Nanobody design against a GntR family regulator

The target is a bacterial transcriptional regulator of the GntR family.

Target sequence: MDFKDNRPIYLQIAALVCARIVEGEWQERIPSVRDLGSELGVNPNTCMRSYEYLTREDIIVIKRGIGYFVAEGAREKIVAMQRREFIEDTLPDIFAQMRSLGITIEELIKFYHVS

Starting nanobody, numbered sequentially along the chain: QVQLQESGGGLVQAGGSLRLSCAASGYNGSIPMMGWYRQAPGKEREFVAAITLFGLTEYADSVKGRFTISRDNAKNTVYLQMNSLKPEDTAVYYCAADVDGDGEFDYWGQGTQVTVSS

In silico complex, binder last:
């Protein structure tokens, strides 16, 4: 298990689906619950839970008789959600660690420019 | 492989109620989505309702507020409670199952007749 990823498995799968959409691997149609479960080695019901979460968030849509598809505007919505999570959740933890370790903002700026 | 058996059809007066059941067999595990379609004589088969494994439901506009879909995941059984029935609800009702979780209904029951008299 990734130390920094304490989320339920179905949310981890949802994040993976979002990453594949943003990266362009899935532009329109996405895999069936069974196919994704087989690929990831997880129970298909957990993948179904992920798909229902993403459907409620308007990231994907089900088209009856056809399959699951990337929703209109999903890439922009995913990026906006990830940006908000980074600023609101990730940065405060980083800043708390920097204060604990004595790392200054000036040092952080230097590291950012080296990368 | 997957077999769907409908039950609960019959004759009922307008304004009455009826409950359909559909049991799935030949599948290990819980079916991702189950639903109901209907076909009146001379008409195309049309969507009625669907329910996913975790309870997300969808209804045709013509039945919203009158029909309720539910399921028992342990039995792989789906139910359709039909209230305030109208003569235009008369049709053969078909159970459908999407076992791959891809939004396609791959398995269909034989159908059960529902007749609503005026």

Every structure and every effect on binding described here is a computed estimate, plausible perhaps, but never measured.

Round 1. The template, meaning the best design so far, is the starting nanobody, which has no reliable pose and so no contacts we can assign. Is it correct to say that V99I+D102E, both in its CDR3, outperforms it in predicted binding? Result: No; it is predicted to underperform. Each side chain gains one carbon and keeps its character, and the pose stays uncertain, so no contact explains the decline.

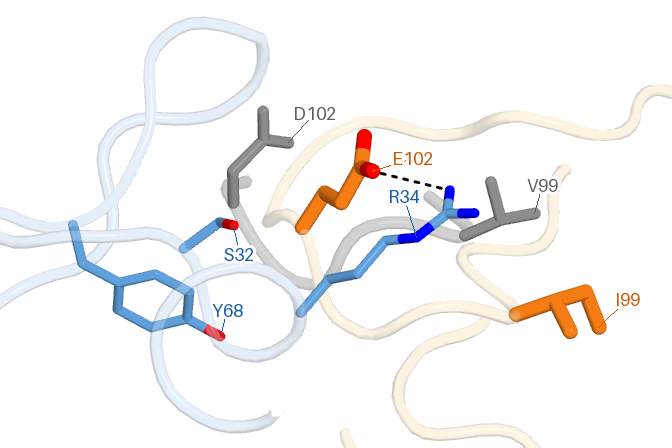
V99I+D102E near target S32, R34 and Y68, with old side chains in gray, new ones in orange and target residues in blue. In every panel, a dashed line is a polar contact in that particular model; a bond that most other predictions lack is treated as absent in the text.

Round 2. Binder L56 in CDR2 and D102 in CDR3 have no known partners. Plainly put, does L56I+D102Q help or harm predicted binding? Result: It harms. The pair moves a hydrophobic branch closer to the backbone and removes a negative charge, but without a settled pose we cannot say which matters.

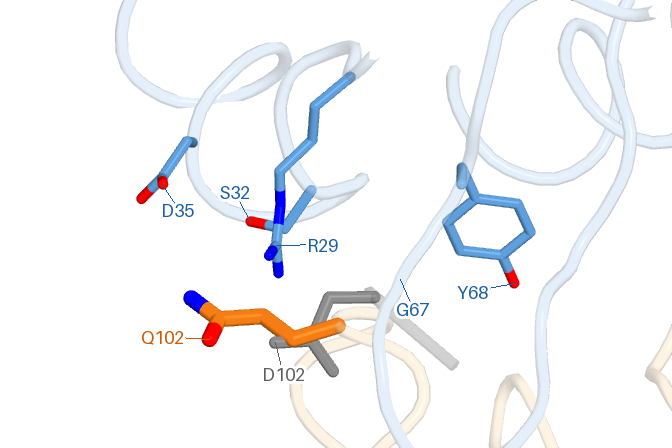
D102Q near target S32, D35, G67 and Y68.

Round 3. Binder V99 and D100 are CDR3 neighbors, likewise unplaced. How would you classify the predicted effect of V99Y+D100E on affinity: enhancing, neutral or detrimental? Result: Neutral. An aromatic ring and a longer acid leave the docking unresolved, which tells us little about what either position tolerates. The template stays.

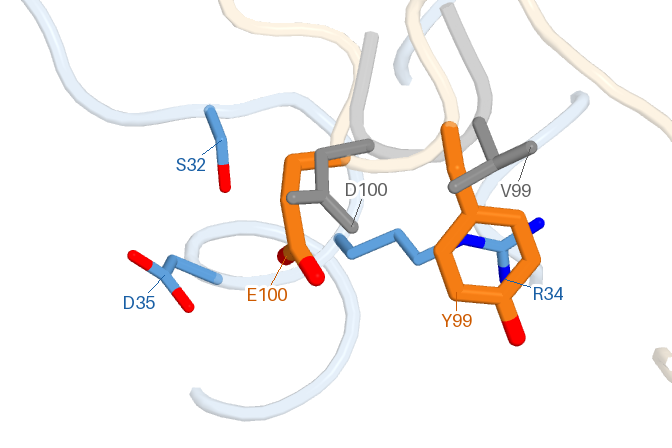
V99Y+D100E near target S32, R34 and D35.

Round 4. Now take F54V+V99Y+E104L, one change in CDR2 and two in CDR3, at positions with no established contacts. Is this variant expected to beat the template? Result: No; it is predicted to bind less well. It gives up one ring, adds another and swaps an acid for a hydrophobe. No dependable interface emerges, and the three effects cannot be separated.

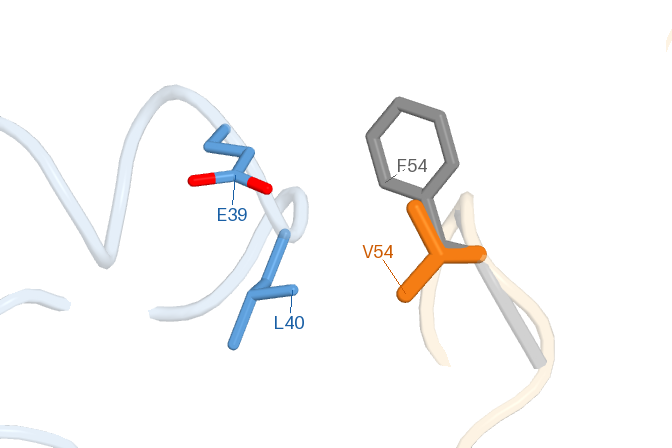
F54V near target E39 and L40, with the old binder laid onto the new pose.

Round 5. Neither binder Y27 in CDR1 nor G103 in CDR3 has a defined place on the target. Does Y27E+G103W help or harm? Result: It harms predicted binding, and the pose remains unsettled. Tryptophan needs far more room than glycine and allows fewer backbone shapes, so it may constrain the loop, though losing the tyrosine could matter as much.

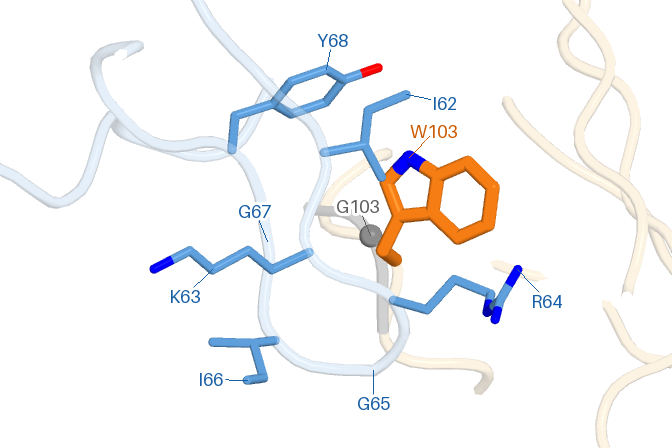
G103W near target I62, R64, G65, G67 and Y68.

Round 6. L53S+G103F alters CDR2 and CDR3, again without trustworthy contacts to start from. Is its expected effect enhancing, neutral or detrimental? Result: Detrimental. A hydrophobic side chain becomes small and polar, and a glycine becomes bulky. The model still cannot place the binder, so the cause is open.

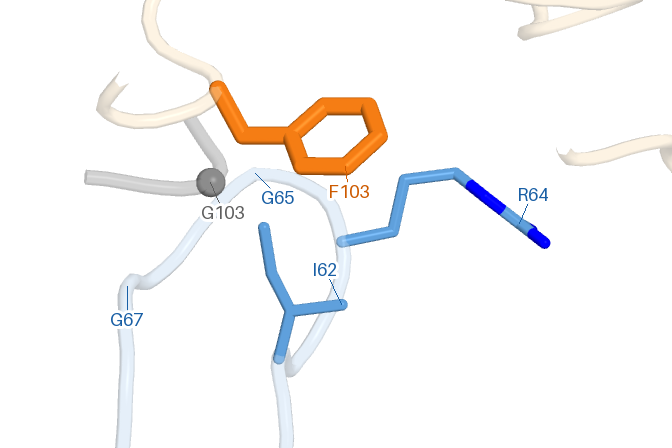
G103F near target I62, R64, G65 and G67.

Round 7. Consider F54L+G103D, in the same two unanchored loops. Would you say it outperforms the template in the model? Result: No; its predicted binding is poorer, with no clear docking. Both aromatic and acidic replacements of binder G103 have now accompanied a decline. That suggests glycine suits the position, although it has never been changed alone.

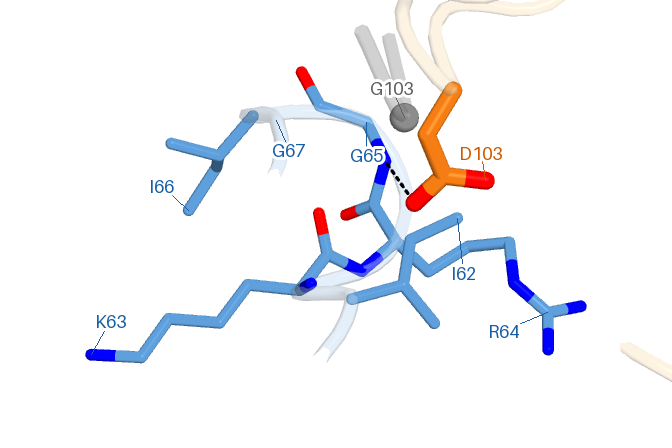
G103D near target I62, K63, R64 and G65.

Round 8. Binder T52 and L53 in CDR2 and E104 in CDR3 have no assignable partners. Is T52S+L53I+E104T a help or a hindrance? Result: A hindrance to predicted binding. The CDR2 changes are conservative and the CDR3 change removes a charge, but there is no credible interface from which to read a reason.

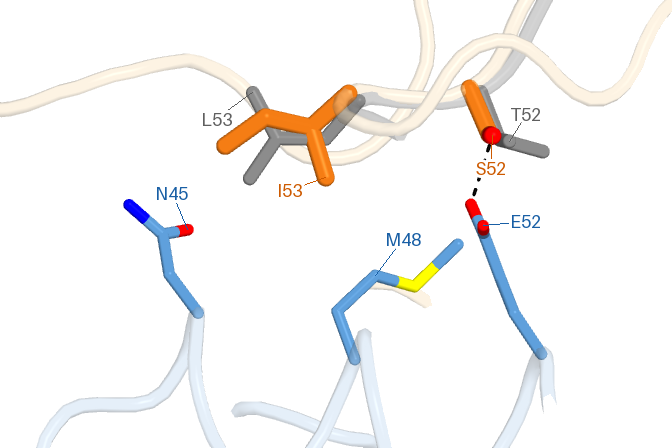
T52S+L53I near target N45, M48 and E52.

Round 9. E58N+D100T replaces two binder acids, in CDR2 and CDR3, whose contacts are unknown. Enhancing, neutral or detrimental for modelled affinity? Result: Detrimental. The placement is still uncertain. The target may favor negative charge at one of these positions, but that is only an inference.

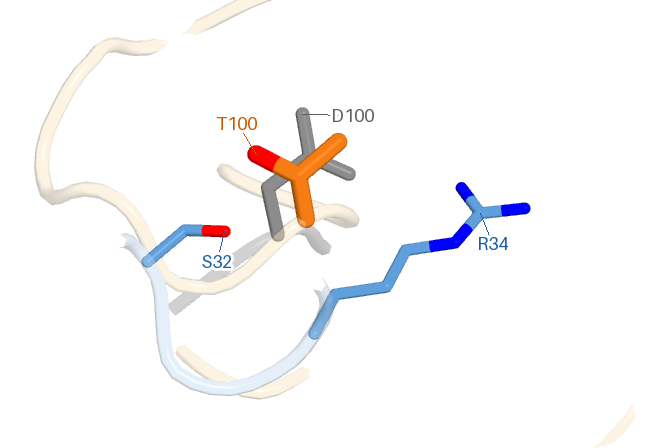
D100T near target S32 and R34.

Round 10. N28T+P32L+E58D makes two changes in CDR1 and one in CDR2, none at a position with known contacts. Is it correct to expect this variant to outperform the template? Result: Yes; it is predicted to bind far better, and a defined pose appears. Binder L32 packs against target V33 and M48, binder D58 forms a salt bridge with target R64, and binder T28 makes no consistent contact. Leucine probably fills a hydrophobic patch while lifting proline's backbone restriction, and the shorter acid may meet the arginine at a better distance. No single change can take the credit, and all three go into the new template.

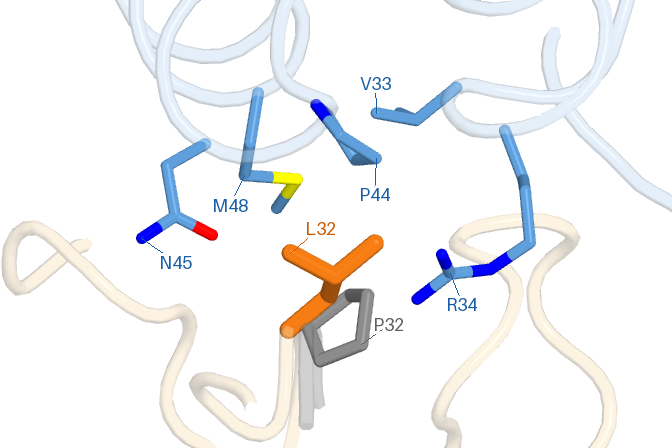
P32L near target V33, P44, N45 and M48.

Round 11. In CDR3, binder G101, D102 and G103 make backbone-to-backbone hydrogen bonds with target V33, G67 and G65, respectively, and D102 also rests against target S32. Does G101S+D102Y+G103A help or harm? Result: It harms predicted binding greatly, and the defined pose is lost. Backbone pairing requires a close approach and particular angles, which glycine allows readily. Even small side chains may interfere, though the bulky tyrosine could also be responsible.

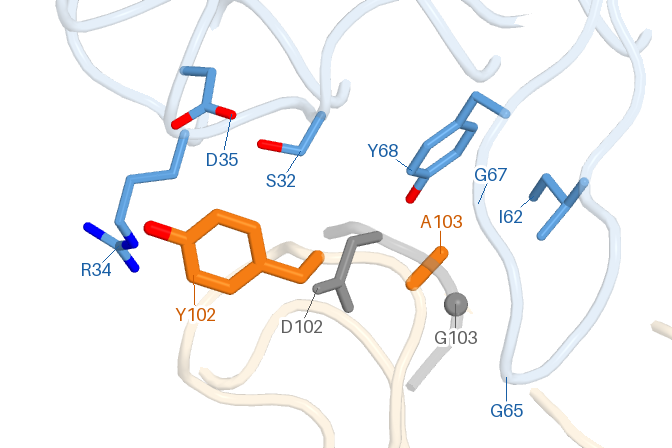
D102Y+G103A near target S32, R34, G65 and G67.

Round 12. Binder Y27 in CDR1 hydrogen-bonds to target R34. Binder L53 in CDR2 lies against target N45 and has a backbone hydrogen bond with target E52. How would you classify Y27F+L53A? Result: Strongly detrimental to predicted affinity, leaving no reliable pose. Phenylalanine lacks tyrosine's hydroxyl and alanine lacks most of leucine's packing surface, so the pair may weaken two footholds at once.

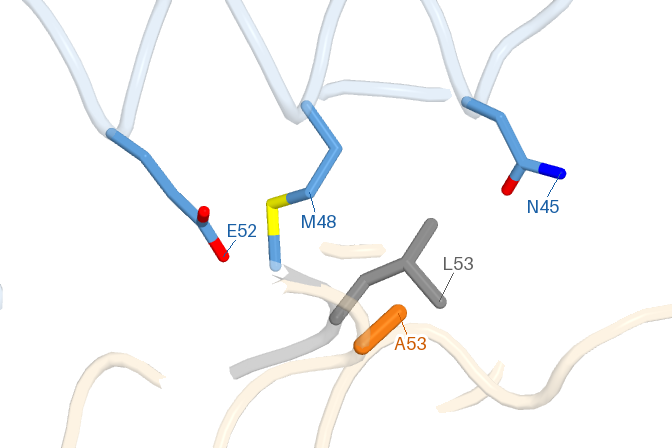
L53A near target N45, M48 and E52.

Round 13. In CDR2, binder L56 sits against target E52, T55 and R56, while binder D58 pairs with target R64. Does L56Y+D58N improve on the template's predicted binding? Result: No; it falls far short, and the docking becomes uncertain. Asparagine is about the size of aspartate but cannot form a salt bridge, and tyrosine may fit the helix surface poorly. Either could account for the drop.

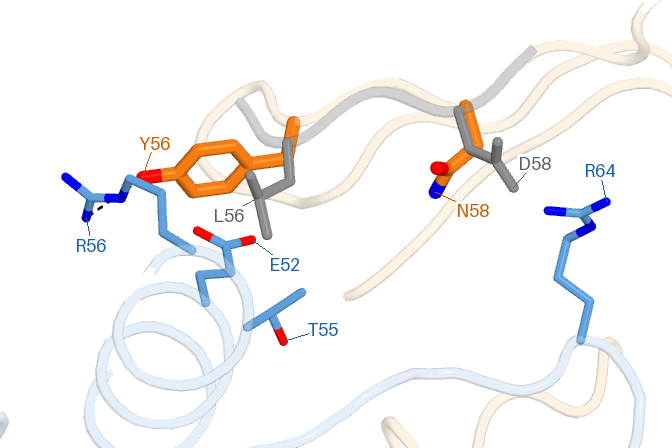
L56Y+D58N near target E52, T55, R56 and R64.

Round 14. Binder L32 covers target V33 and M48, and the backbone of binder G101 bonds to that same V33. Will L32P+G101F help or harm? Result: It does great harm to predicted binding, and the binder no longer settles in place. Restoring proline probably sacrifices hydrophobic packing, while phenylalanine may crowd the backbone pairing. Because the two come together, this does not prove that L32 drove the earlier gain.

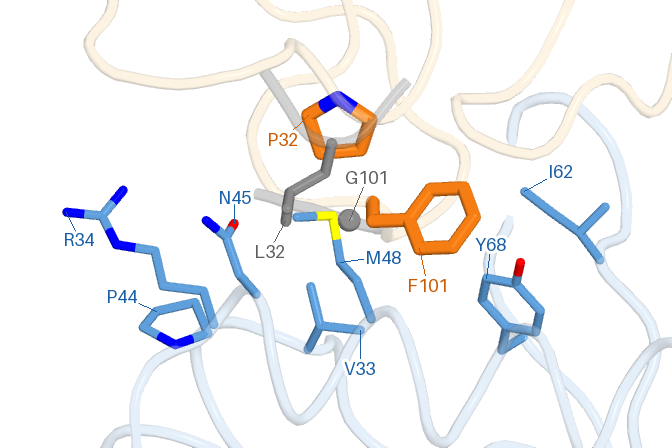
L32P+G101F near target V33, R34, P44 and M48.

Round 15. Binder S30 in CDR1 hydrogen-bonds to target N45, and binder L56 leans on target E52, T55 and R56. Is S30T+L56E expected to be enhancing, neutral or detrimental? Result: Strongly detrimental. Binder T30 only grazes target R34 and N45. Binder E56 gains a salt bridge with target R56 but presses against the like-charged target E52, and binder F54 loses its backbone hydrogen bonds with both. Repulsion and lost hydrogen bonds probably outweigh the new ion pair, so check a charge against all its neighbors.

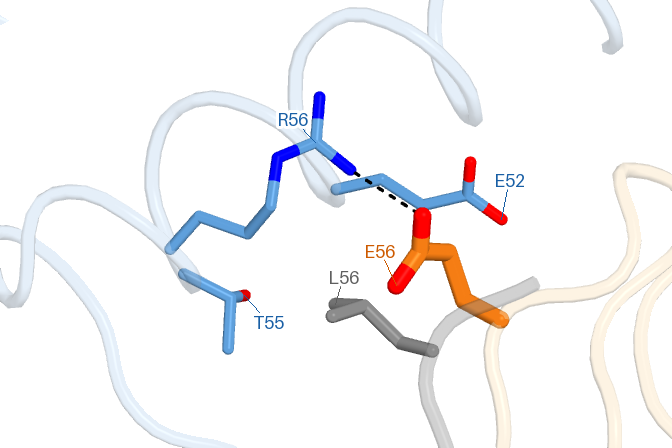
L56E near target E52, T55 and R56.

Round 16. Binder M33 in CDR1 contacts target I62, and binder E104 in CDR3 lies against target G65. Is it fair to say M33E+E104L outperforms the template? Result: Yes; it is predicted to bind better. Binder E33 forms a salt bridge with target R64, binder L104 covers target G65 and I66, and binder L32 now also reaches target P44. Binder F54 gives up its packing with target M48 and its backbone hydrogen bond with target R56. A second acid at the arginine and a hydrophobe beside the isoleucine plausibly outweigh those losses, though their shares are unknown. Both changes join the template.

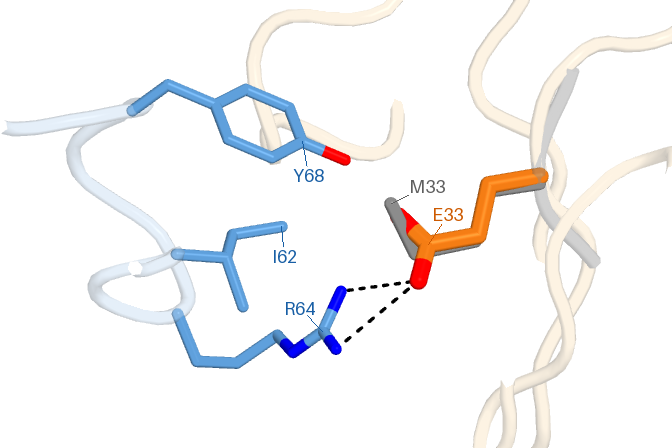
M33E near target I62, R64 and Y68.

Round 17. Binder L53 still touches target N45 and has its backbone bond with target E52, while binder L56 rests on target E52, T55 and R56. Does L53I+L56M help or harm? Result: It harms predicted binding. Binder M56 keeps that packing and adds a backbone hydrogen bond with target E52, but binder I53 only brushes target N45 and M48. Binder F54 regains target M48, yet binder T52 and F54 both lose their packing on target E52, and F54 also loses its backbone bond there. The altered side-chain shapes seem to shift CDR2 along the helix, so the template stays.

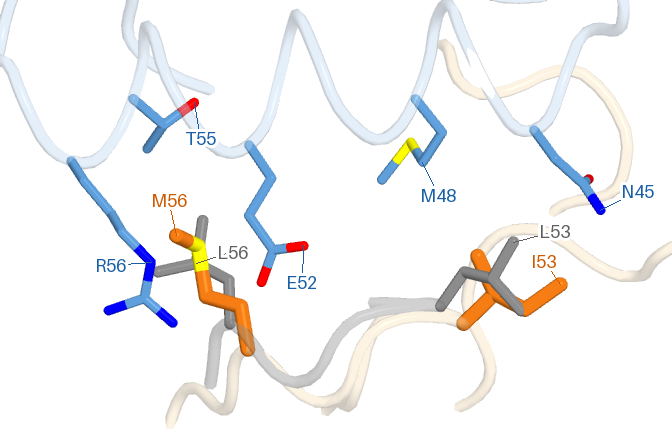
L53I+L56M near target N45, M48, E52, T55 and R56.

The best design overall comes from round 16 and carries N28T+P32L+M33E+E58D+E104L. It is predicted to bind far better than the start, with an interface modelled at moderate confidence.

Final sequence: QVQLQESGGGLVQAGGSLRLSCAASGYTGSILEMGWYRQAPGKEREFVAAITLFGLTDYADSVKGRFTISRDNAKNTVYLQMNSLKPEDTAVYYCAADVDGDGLFDYWGQGTQVTVSS

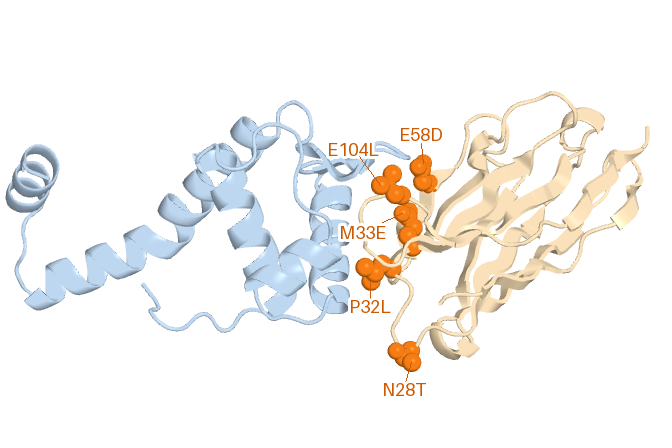
The whole final complex, with the target in pale blue, the binder in pale orange and side chains that differ from the start as orange spheres.

So what does this target want? Since changes always came in groups, the advice for each position is an inference. The predictions favor acids facing its arginines: binder E33 and D58 at target R64, which framework F47 also packs against, and binder D100 at target R34. They favor leucine at binder 32, over target V33, P44 and M48, and at binder 104, beside target G65 and I66. In CDR1, they favor keeping the hydrogen bonds from binder Y27 to target R34 and from binder S30 to target N45.

Along the target helix from N45 to R56, the predictions favor uncharged, closely fitting side chains: binder T52, L53, F54 and L56, with hydrogen bonds centered on target E52. In CDR3, they favor glycines at binder 101 and 103, whose backbones pair with target V33 and G65. They weigh against enlarging those glycines, returning proline to binder 32, neutralizing binder D58, placing an acid beside target E52, or assuming that a similar hydrophobe can stand in for a CDR2 leucine.